Student: What surface does this binder cover?

Tutor: A stretch of strand, with neighbouring helix and loop residues, on an acyl-CoA thioesterase from Halobacteria. All structures and binding outcomes here are computed estimates, not measurements.

Student: The target sequence is: MDHPDLHYESAVEVRYSDLDTFGHVNNAVYATLCEEARVDYFRDVFDLGVHDISFVVARMELDYRKAIPDVGDVTIAVGITGFGRTSFTMGYELRYGDDVVATAETVQVAVDEAGEPIEVPTEWRDQVAAARTRADDA

The starting 70-residue minibinder is: PPGGFRVTIERFYEDPGEPYPTVRVIIEPLPGVPPEDAEEAMKEARREYPREVLLFIPLPRDVDIEVREQ

Here is the predicted structure of the unmutated complex.
């Protein structure tokens, strides 16, 4: 495992409509792939659906390393790499076949219905630790 | 693109009480990229950026957008 903090793996399909006029995946789609992987992570690690938590993305860093040259599955290693009081940081590594095509980091701030920052659920730290243990034993 | 590039997007309020946030967008070559590859990567980033990246990050209707190249 090249990135021990990126303990969960998701696969997201890139479709024909995601390709630009040069036949490569549009740069904007890379962020969507990260979002899809984050949704999968929340579902599988926290047993949470898309409507069960509210947050805003305060920061996104996306390193475009290589073009994705065709449709098909992008494999995304993803995980929570850090916790603040109202925020949490996630890391992502995107692969197409054997190639690392992108890496990313996002900082999310948990918010209430009014958009005000609230504390990240305290049980998440234990749930992430447990998920990392399961990944190491697999 | 050859050499690759990094896009950083940050949302923040410059001062308390500002009516809407600033979105800062920074584009730059990835570390270690040779100068000839960096210039080409930045041309690609400038051509598709910020429109395509901003489509996937919800922005308030009234926002100050700051774009920097480094």
């Amino acid at each position: 495992m090249d990135h021990p903090d990126l303990h969960y793996e998701s696969a997201v399909e890139v479709r024909y409509s995601d390709l630009d006029t040069f036949g490569h995946v549009n740069n904007a789609v890379y962020a969507t792939l990260c979002e899809e992987a984050r949704v999968d992570y929340f579902r599988d690690v926290f047993d949470l659906g898309v409507h069960d938590i509210s947050f805003v993305v305060a920061r996104m860093e996306l390193d475009y390393r290589k073009a994705i040259p065709d449709v098909g599955d992008v494999t995304i290693a993803v995980g929570i790499t850090g916790f603040g009081r109202t925020s949490f940081t996630m890391g992502y590594e995107l692969r197409y076949g054997d190639d690392v095509v992108a890496t990313a980091e996002t900082v999310q701030v948990a918010v209430d219905e009014a958009g005000e920052p609230i504390e990240v659920p305290t049980e998440w730290r234990d749930q992430v630790a447990a998920a990392r243990t399961r990944a190491d034993d697999a | 693109p050859p050499g690759g590039f990094r896009v950083t997007i940050e949302r923040f309020y410059e001062d308390p009480g500002e009516p809407y946030p600033t979105v800062r967008v920074i584009i730059e070559p990835l570390p270690g990229v040779p100068p000839e590859d960096a210039e080409e990567a930045m041309k690609e980033a400038r051509r598709e950026y910020p429109r395509e990246v901003l489509l996937f990050i919800p922005l308030p209707r009234d926002v100050d957008i700051e774009v920097r190249e480094q």

Where does the binder change Thr8Glu/Pro34Gly belong: stronger, weaker or unchanged?

Tutor: Thr8, on the binder's first strand, grazes target Arg59, Met60 and Glu61, while loop residue Pro34 has no lasting contact. Predicted binding is far weaker, and the candidate finds no reliable placement. Glu8 may repel target Glu61, though the glycine could also contribute.

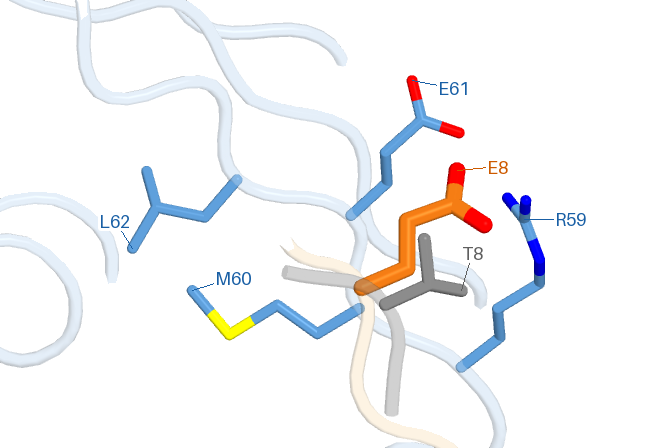
Thr8Glu is overlaid on the earlier pose near target Arg59 to Leu62, with the old side chain gray, the new orange and the target's residues blue. The close-ups each come from a single predicted structure, whose polar contacts are dashed; the description keeps to bonds found in a majority of the models.

Student: Does binding get better or worse with Arg6Glu/Thr8Asn?

Tutor: Arg6, on the same strand as Thr8, forms salt bridges with target Glu61 and Asp63. Far worse, the prediction says, again without a convincing pose. Reversing that charge probably turns attraction into repulsion, but the asparagine's part cannot be separated.

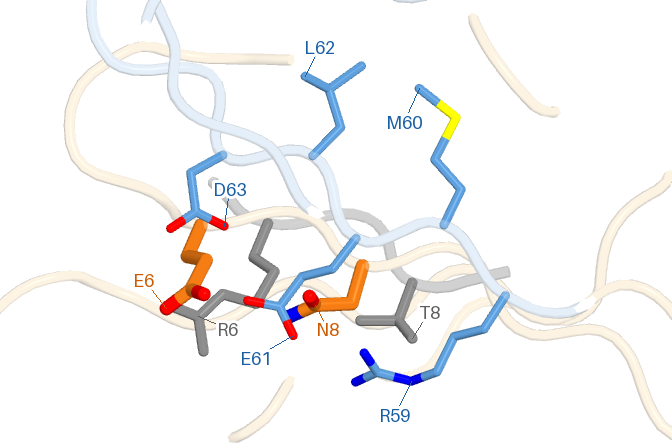
Arg6Glu/Thr8Asn is overlaid on the earlier pose beside target Arg59 to Asp63.

Student: Would you call Val53Ile/Leu59Glu stronger or weaker?

Tutor: Val53, in the binder's helix, brushes target Ala28 and Tyr64, and loop residue Leu59 has no steady partner. Neither: predicted binding is comparable, so the starting design remains our reference, the best so far. The pose shifts, and neither new residue holds a contact, which may explain the indifference.

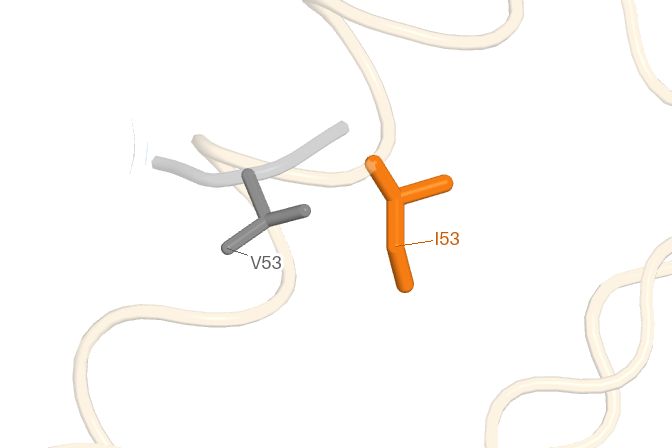
Val53Ile is shown with the old binder laid onto the new pose.

Student: Is Arg46Lys/Pro60Val a gain, a loss or neutral?

Tutor: Neither the binder's helical Arg46 nor its loop residue Pro60 steadily touches the target. It is a predicted gain and becomes the reference. The new residues also lack contacts, but the pose shifts and binder Tyr49 gains a hydrogen bond to target Tyr64. The benefit seems indirect, and neither change can claim it alone.

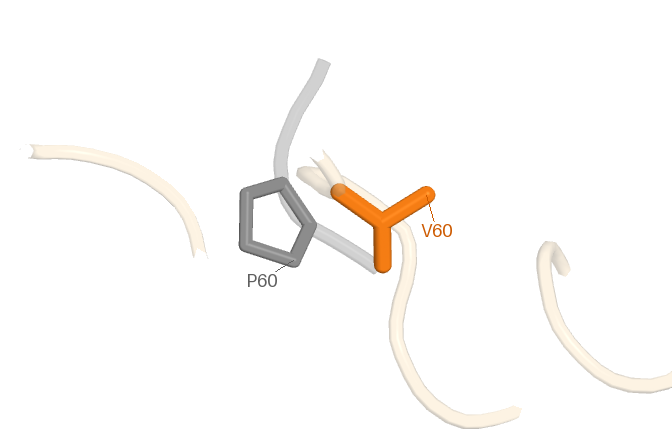
Pro60Val is shown in its binder loop.

Student: How does Ala45Leu alter recognition of the target?

Tutor: Helix residue Ala45 just reaches target Asn27. Modelled recognition worsens. Leucine does rest against that asparagine, but a bulky hydrocarbon may suit this polar spot poorly.

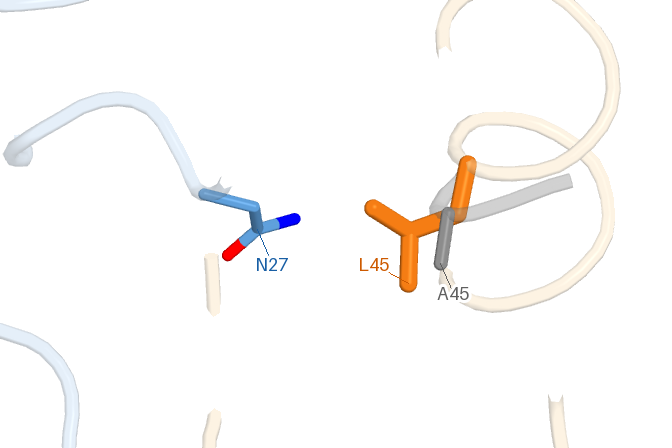
Ala45Leu is shown beside target Asn27.

Student: Would you expect Thr8Val to loosen the hold?

Tutor: Thr8 still only skims target Arg59 to Glu61. No, the predicted hold is about the same, and threonine stays. Valine leans on target Glu61. Its branched, strand-friendly shape resembles threonine's, which may be why it is tolerated.

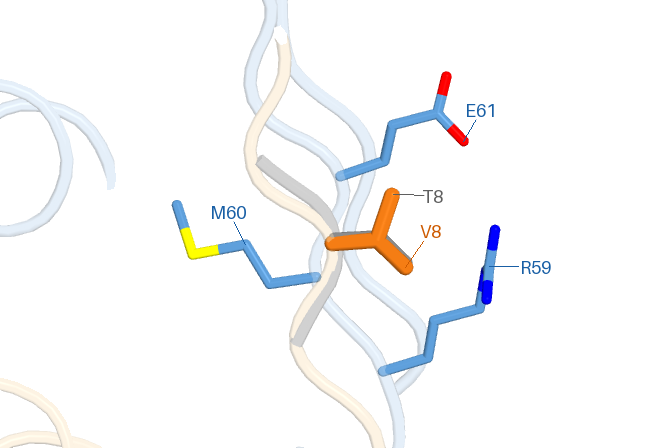
Thr8Val is shown opposite target Arg59, Met60 and Glu61.

Student: How would you sort Leu30Ile/Tyr49Trp: stronger, weaker or unchanged?

Tutor: Loop residue Leu30 lies against target Asp63, and helix residue Tyr49 hydrogen-bonds to target Tyr64. Far stronger by prediction, so both changes enter the reference. Ile30 keeps the same partner. Trp49 preserves the hydrogen bond and adds packing on target Ala28 and Ala31, while binder Ile9 gains target Met60 and binder Phe56 gains target Thr32 and Glu35. The broad indole plausibly covers the small alanines well, though this pair alone cannot assign credit.

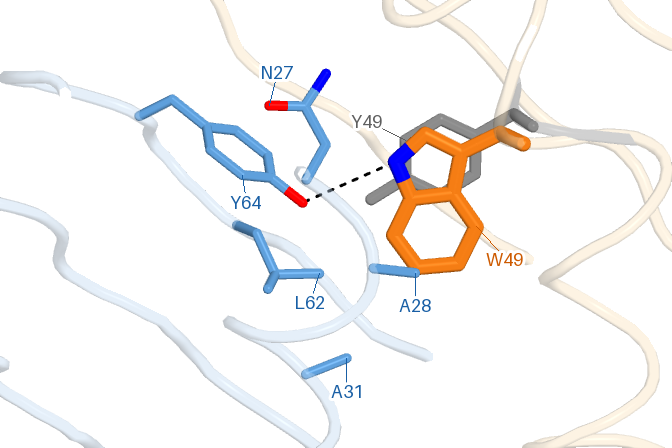
Tyr49Trp is shown among target Asn27, Ala28, Ala31, Leu62 and Tyr64.

Student: Is binding better or worse with Trp49Leu?

Tutor: Trp49 spans target Ala28, Ala31 and Tyr64. Expected binding is far worse. Leucine retains only target Ala28, and binder Ile9, Arg11 and Phe56 lose some packing. It is smaller and has no side-chain hydrogen-bond donor, so it probably cannot anchor the helix as well.

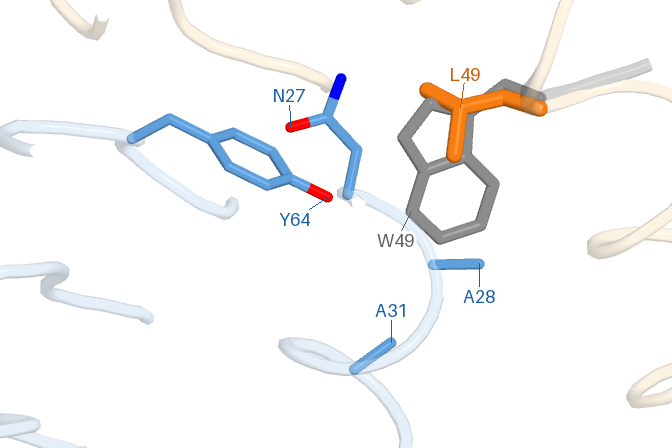
Trp49Leu is shown near target Asn27, Ala28, Ala31 and Tyr64.

Student: If Glu48Gln were made, would the binder be stronger or weaker?

Tutor: Helix residue Glu48 sits against target Asn27, hydrogen-bonding to its side chain and to the backbone of target Asn27 and Ala28. Much weaker, as computed. Glutamine hardly reaches the asparagine, and binder Ile9 and Arg11 lose packing, despite gains at Ile30 and Trp49. A charged carboxylate is probably the better partner for these backbone NH groups.

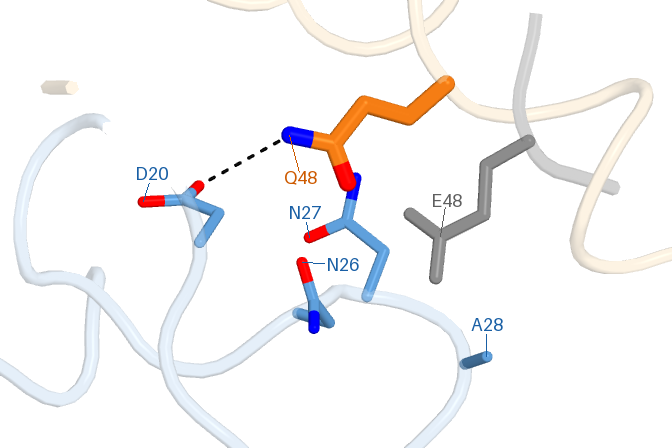
Glu48Gln is shown with target Asp20, Asn26, Asn27 and Ala28.

Student: Would you label Pro2Phe a gain, a loss or neutral?

Tutor: Pro2, in the binder's opening loop, has no regular contact. A predicted loss. Phenylalanine merely grazes target Arg65, while binder Trp49 loses its hydrogen bond to target Tyr64 and Phe56 leaves target Met60. Proline's stiffness may help position this end of the chain.

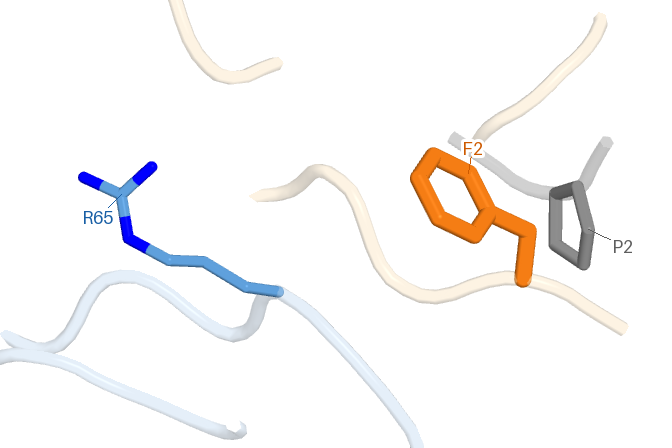
Pro2Phe is shown near target Arg65.

Student: What does Ile30Leu do to recognition?

Tutor: Ile30 rests on target Asp63. Predicted recognition improves, making this the reference. The restored leucine keeps that contact, and binder Ile57 now meets target Val57, perhaps through a small adjustment in fit. Only Trp49 remains from the Leu30Ile/Tyr49Trp pair, which singles it out as the useful change.

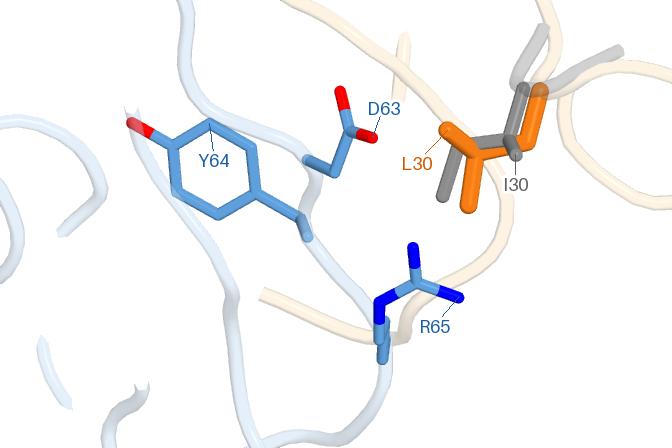
Ile30Leu is shown beside target Asp63, Tyr64 and Arg65.

Student: Would Arg11Tyr/Glu52Ala loosen the hold?

Tutor: Strand residue Arg11 touches target Ala58 and pairs with its backbone, while helix residue Glu52 lies on target Ala28. Yes, the modelled hold loosens. Tyrosine keeps the backbone bond and spreads over target Val57 to Arg59, but Ala52 scarcely reaches its partner. Binder Tyr13 and Gly17 gain contacts as Ile9, Glu10 and Ile57 lose packing, apparently a poor trade.

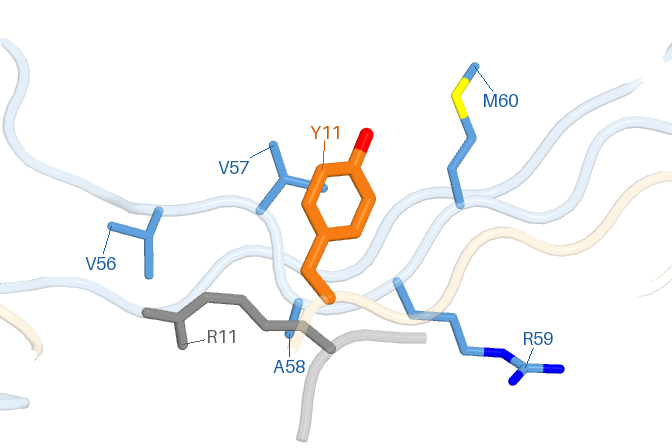
Arg11Tyr is shown along target Val56 to Met60.

Student: Which bin takes Ile9Val: stronger, weaker or unchanged?

Tutor: Strand residue Ile9 meets target Met60 through both a backbone hydrogen bond and packing. Weaker, by prediction. Valine keeps both, but binder Trp49 trades target Asn27 for Met60, and binder Glu10 and Glu48 lose packing. The shorter side chain may let its neighbours settle less favorably.

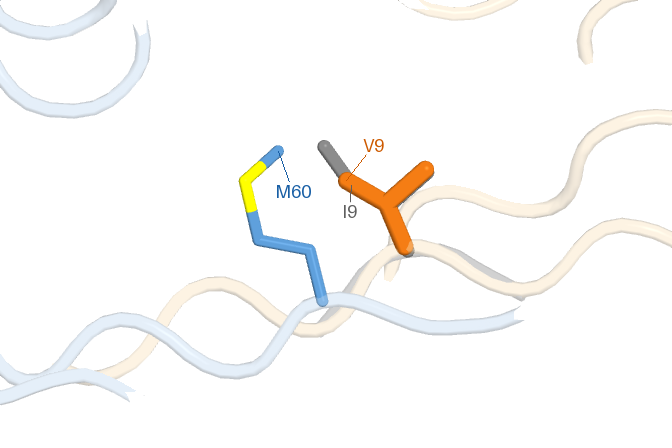
Ile9Val is shown against target Met60.

Student: With Leu30 restored, is the Glu48Gln candidate a better or a poorer binder?

Tutor: Here Glu48 hydrogen-bonds to the side chain and backbone of target Asn27. Predicted binding is far worse. Glutamine keeps the backbone bond, touches target Asn26 and Asn27 and bonds to target Asp20. However, the original side-chain bond disappears, and binder Pro1 loses target Asn27, Tyr30 and Tyr64. A neutral amide seems a poor substitute even when it finds partners.

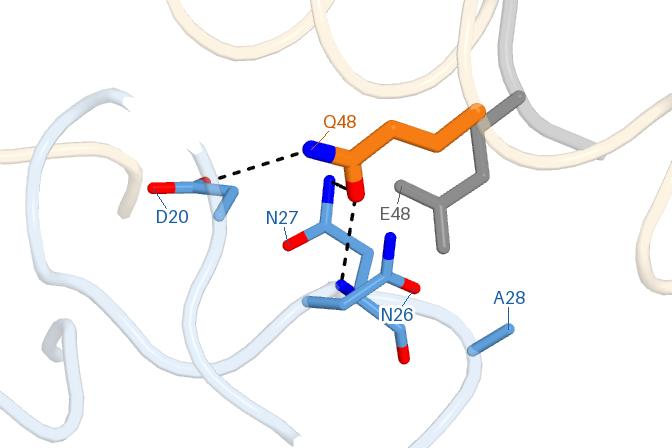
Glu48Gln is shown near target Asp20 and Asn26 to Ala28.

Student: Gain, loss or neutral for Thr8Val/Arg11Tyr?

Tutor: Thr8 skims target Arg59 to Glu61, and Arg11 pairs with target Ala58. A large predicted loss. Valine's contacts remain slight, and tyrosine again covers target Val57 to Arg59. Binder Tyr13 gains contacts while Pro1 loses its packing. Since Thr8Val was neutral on an earlier reference, tyrosine is the likelier cause.

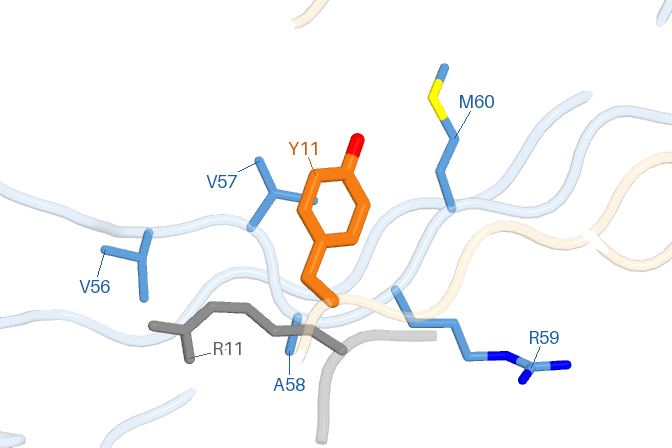
Arg11Tyr is shown opposite target Val56 to Met60.

Student: How does Pro2Phe/Glu48Gln affect recognition?

Tutor: Pro2 now brushes target His24 and Ala67, while Glu48 holds target Asn27. Computed recognition worsens greatly. Phenylalanine lies along target Tyr64, Arg65 and Lys66, and glutamine keeps a hydrogen bond and packing with target Asn27, but binder Pro1 again loses its packing. Each change was unfavorable alone, and the ring's new contacts apparently cannot compensate.

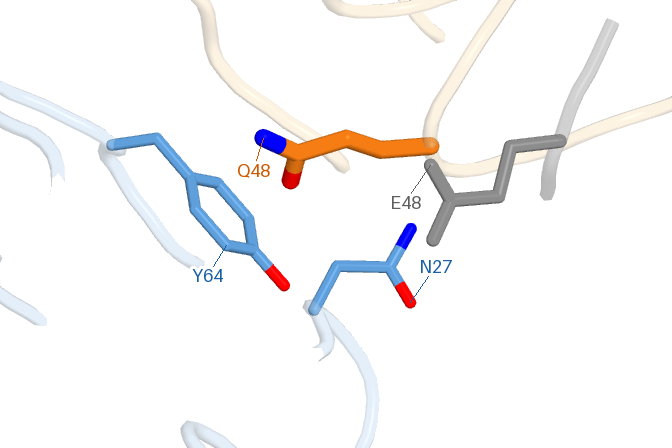
Glu48Gln is shown near target Asn27 and Tyr64, with the old binder laid onto the new pose.

Student: Do you expect Phe5Ala/Glu10Arg to loosen the hold?

Tutor: On the binder's strand, Phe5 rests on target Tyr64 and pairs with its backbone, and Glu10 forms a salt bridge with target Arg59. No, the predicted hold is about unchanged, and the reference stays. Alanine keeps only the backbone bond, and Arg10 now faces a like charge. The contacts do not explain this tolerance.

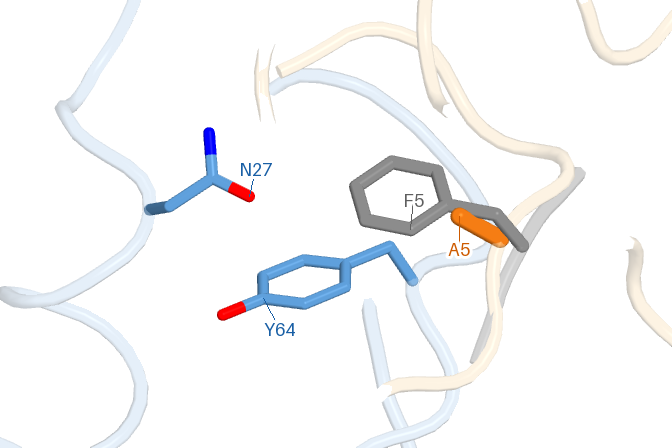
Phe5Ala is shown beside target Asn27 and Tyr64.

Student: Would Glu44Arg/Glu48Gln give a stronger or weaker binder?

Tutor: Helix residue Glu44 lightly touches target Asn27, the partner of Glu48. Weaker, as modelled. Arginine reaches target Phe22 and hydrogen-bonds to target His24, and glutamine bonds to target Asp20 and Asn27, yet binder Pro1 loses its packing. The loss is smaller than with Glu48Gln alone, so arginine's contacts may partly compensate.

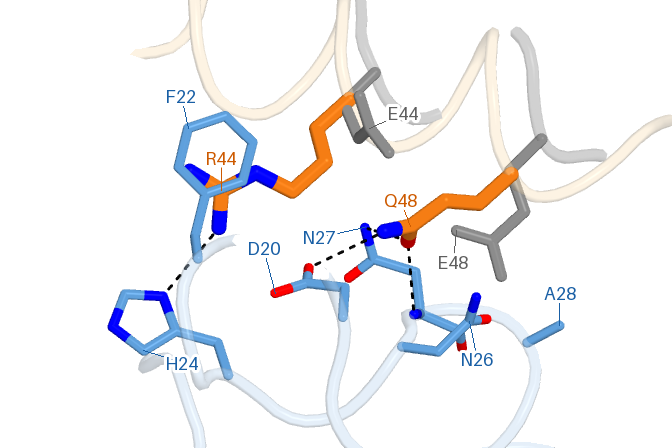
Glu44Arg/Glu48Gln is shown among target Asp20, Phe22, His24 and Asn26 to Ala28.

Student: Which design comes out best overall?

Tutor: The one carrying Arg46Lys/Tyr49Trp/Pro60Val, with a confidently modelled interface and far better predicted binding than the start. Its sequence is: PPGGFRVTIERFYEDPGEPYPTVRVIIEPLPGVPPEDAEEAMKEAKREWPREVLLFIPLVRDVDIEVREQ

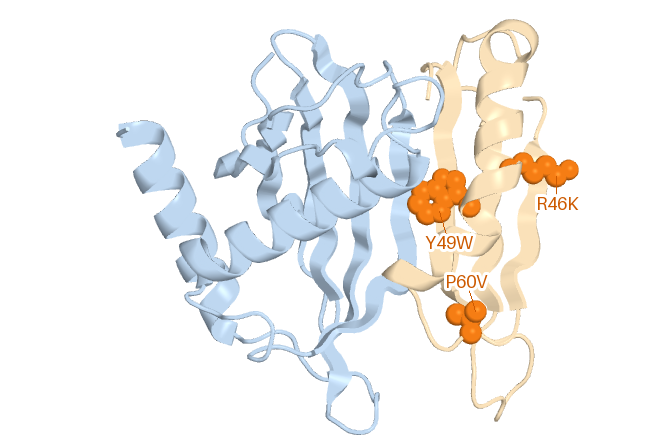
The final complex shows the target in pale blue and the binder in pale orange, with side chains that differ from the start as orange spheres.

Student: What does this target want from a binder?

Tutor: The predictions favor a strand whose residues 5, 7, 9 and 11 pair with the backbone of target Tyr64, Leu62, Met60 and Ala58. Along it, they favor isoleucine over valine at 9 and, judging from paired changes, a positive Arg6 facing target Glu61 and Asp63, threonine or valine at 8, and arginine over tyrosine at 11. The side chains at 5 and 10 seem more forgiving.

On the binder's helix, they favor a large aromatic Trp49 over target Ala28 and a negatively charged Glu48 at target Asn27, with Phe56 covering target Ala31, Thr32, Glu35 and Met60. In the loops, they prefer Pro2 and Leu30. They argue against glutamine at 48, leucine at 45 or 49, and added bulk that wins local contacts at the expense of the rest of the interface.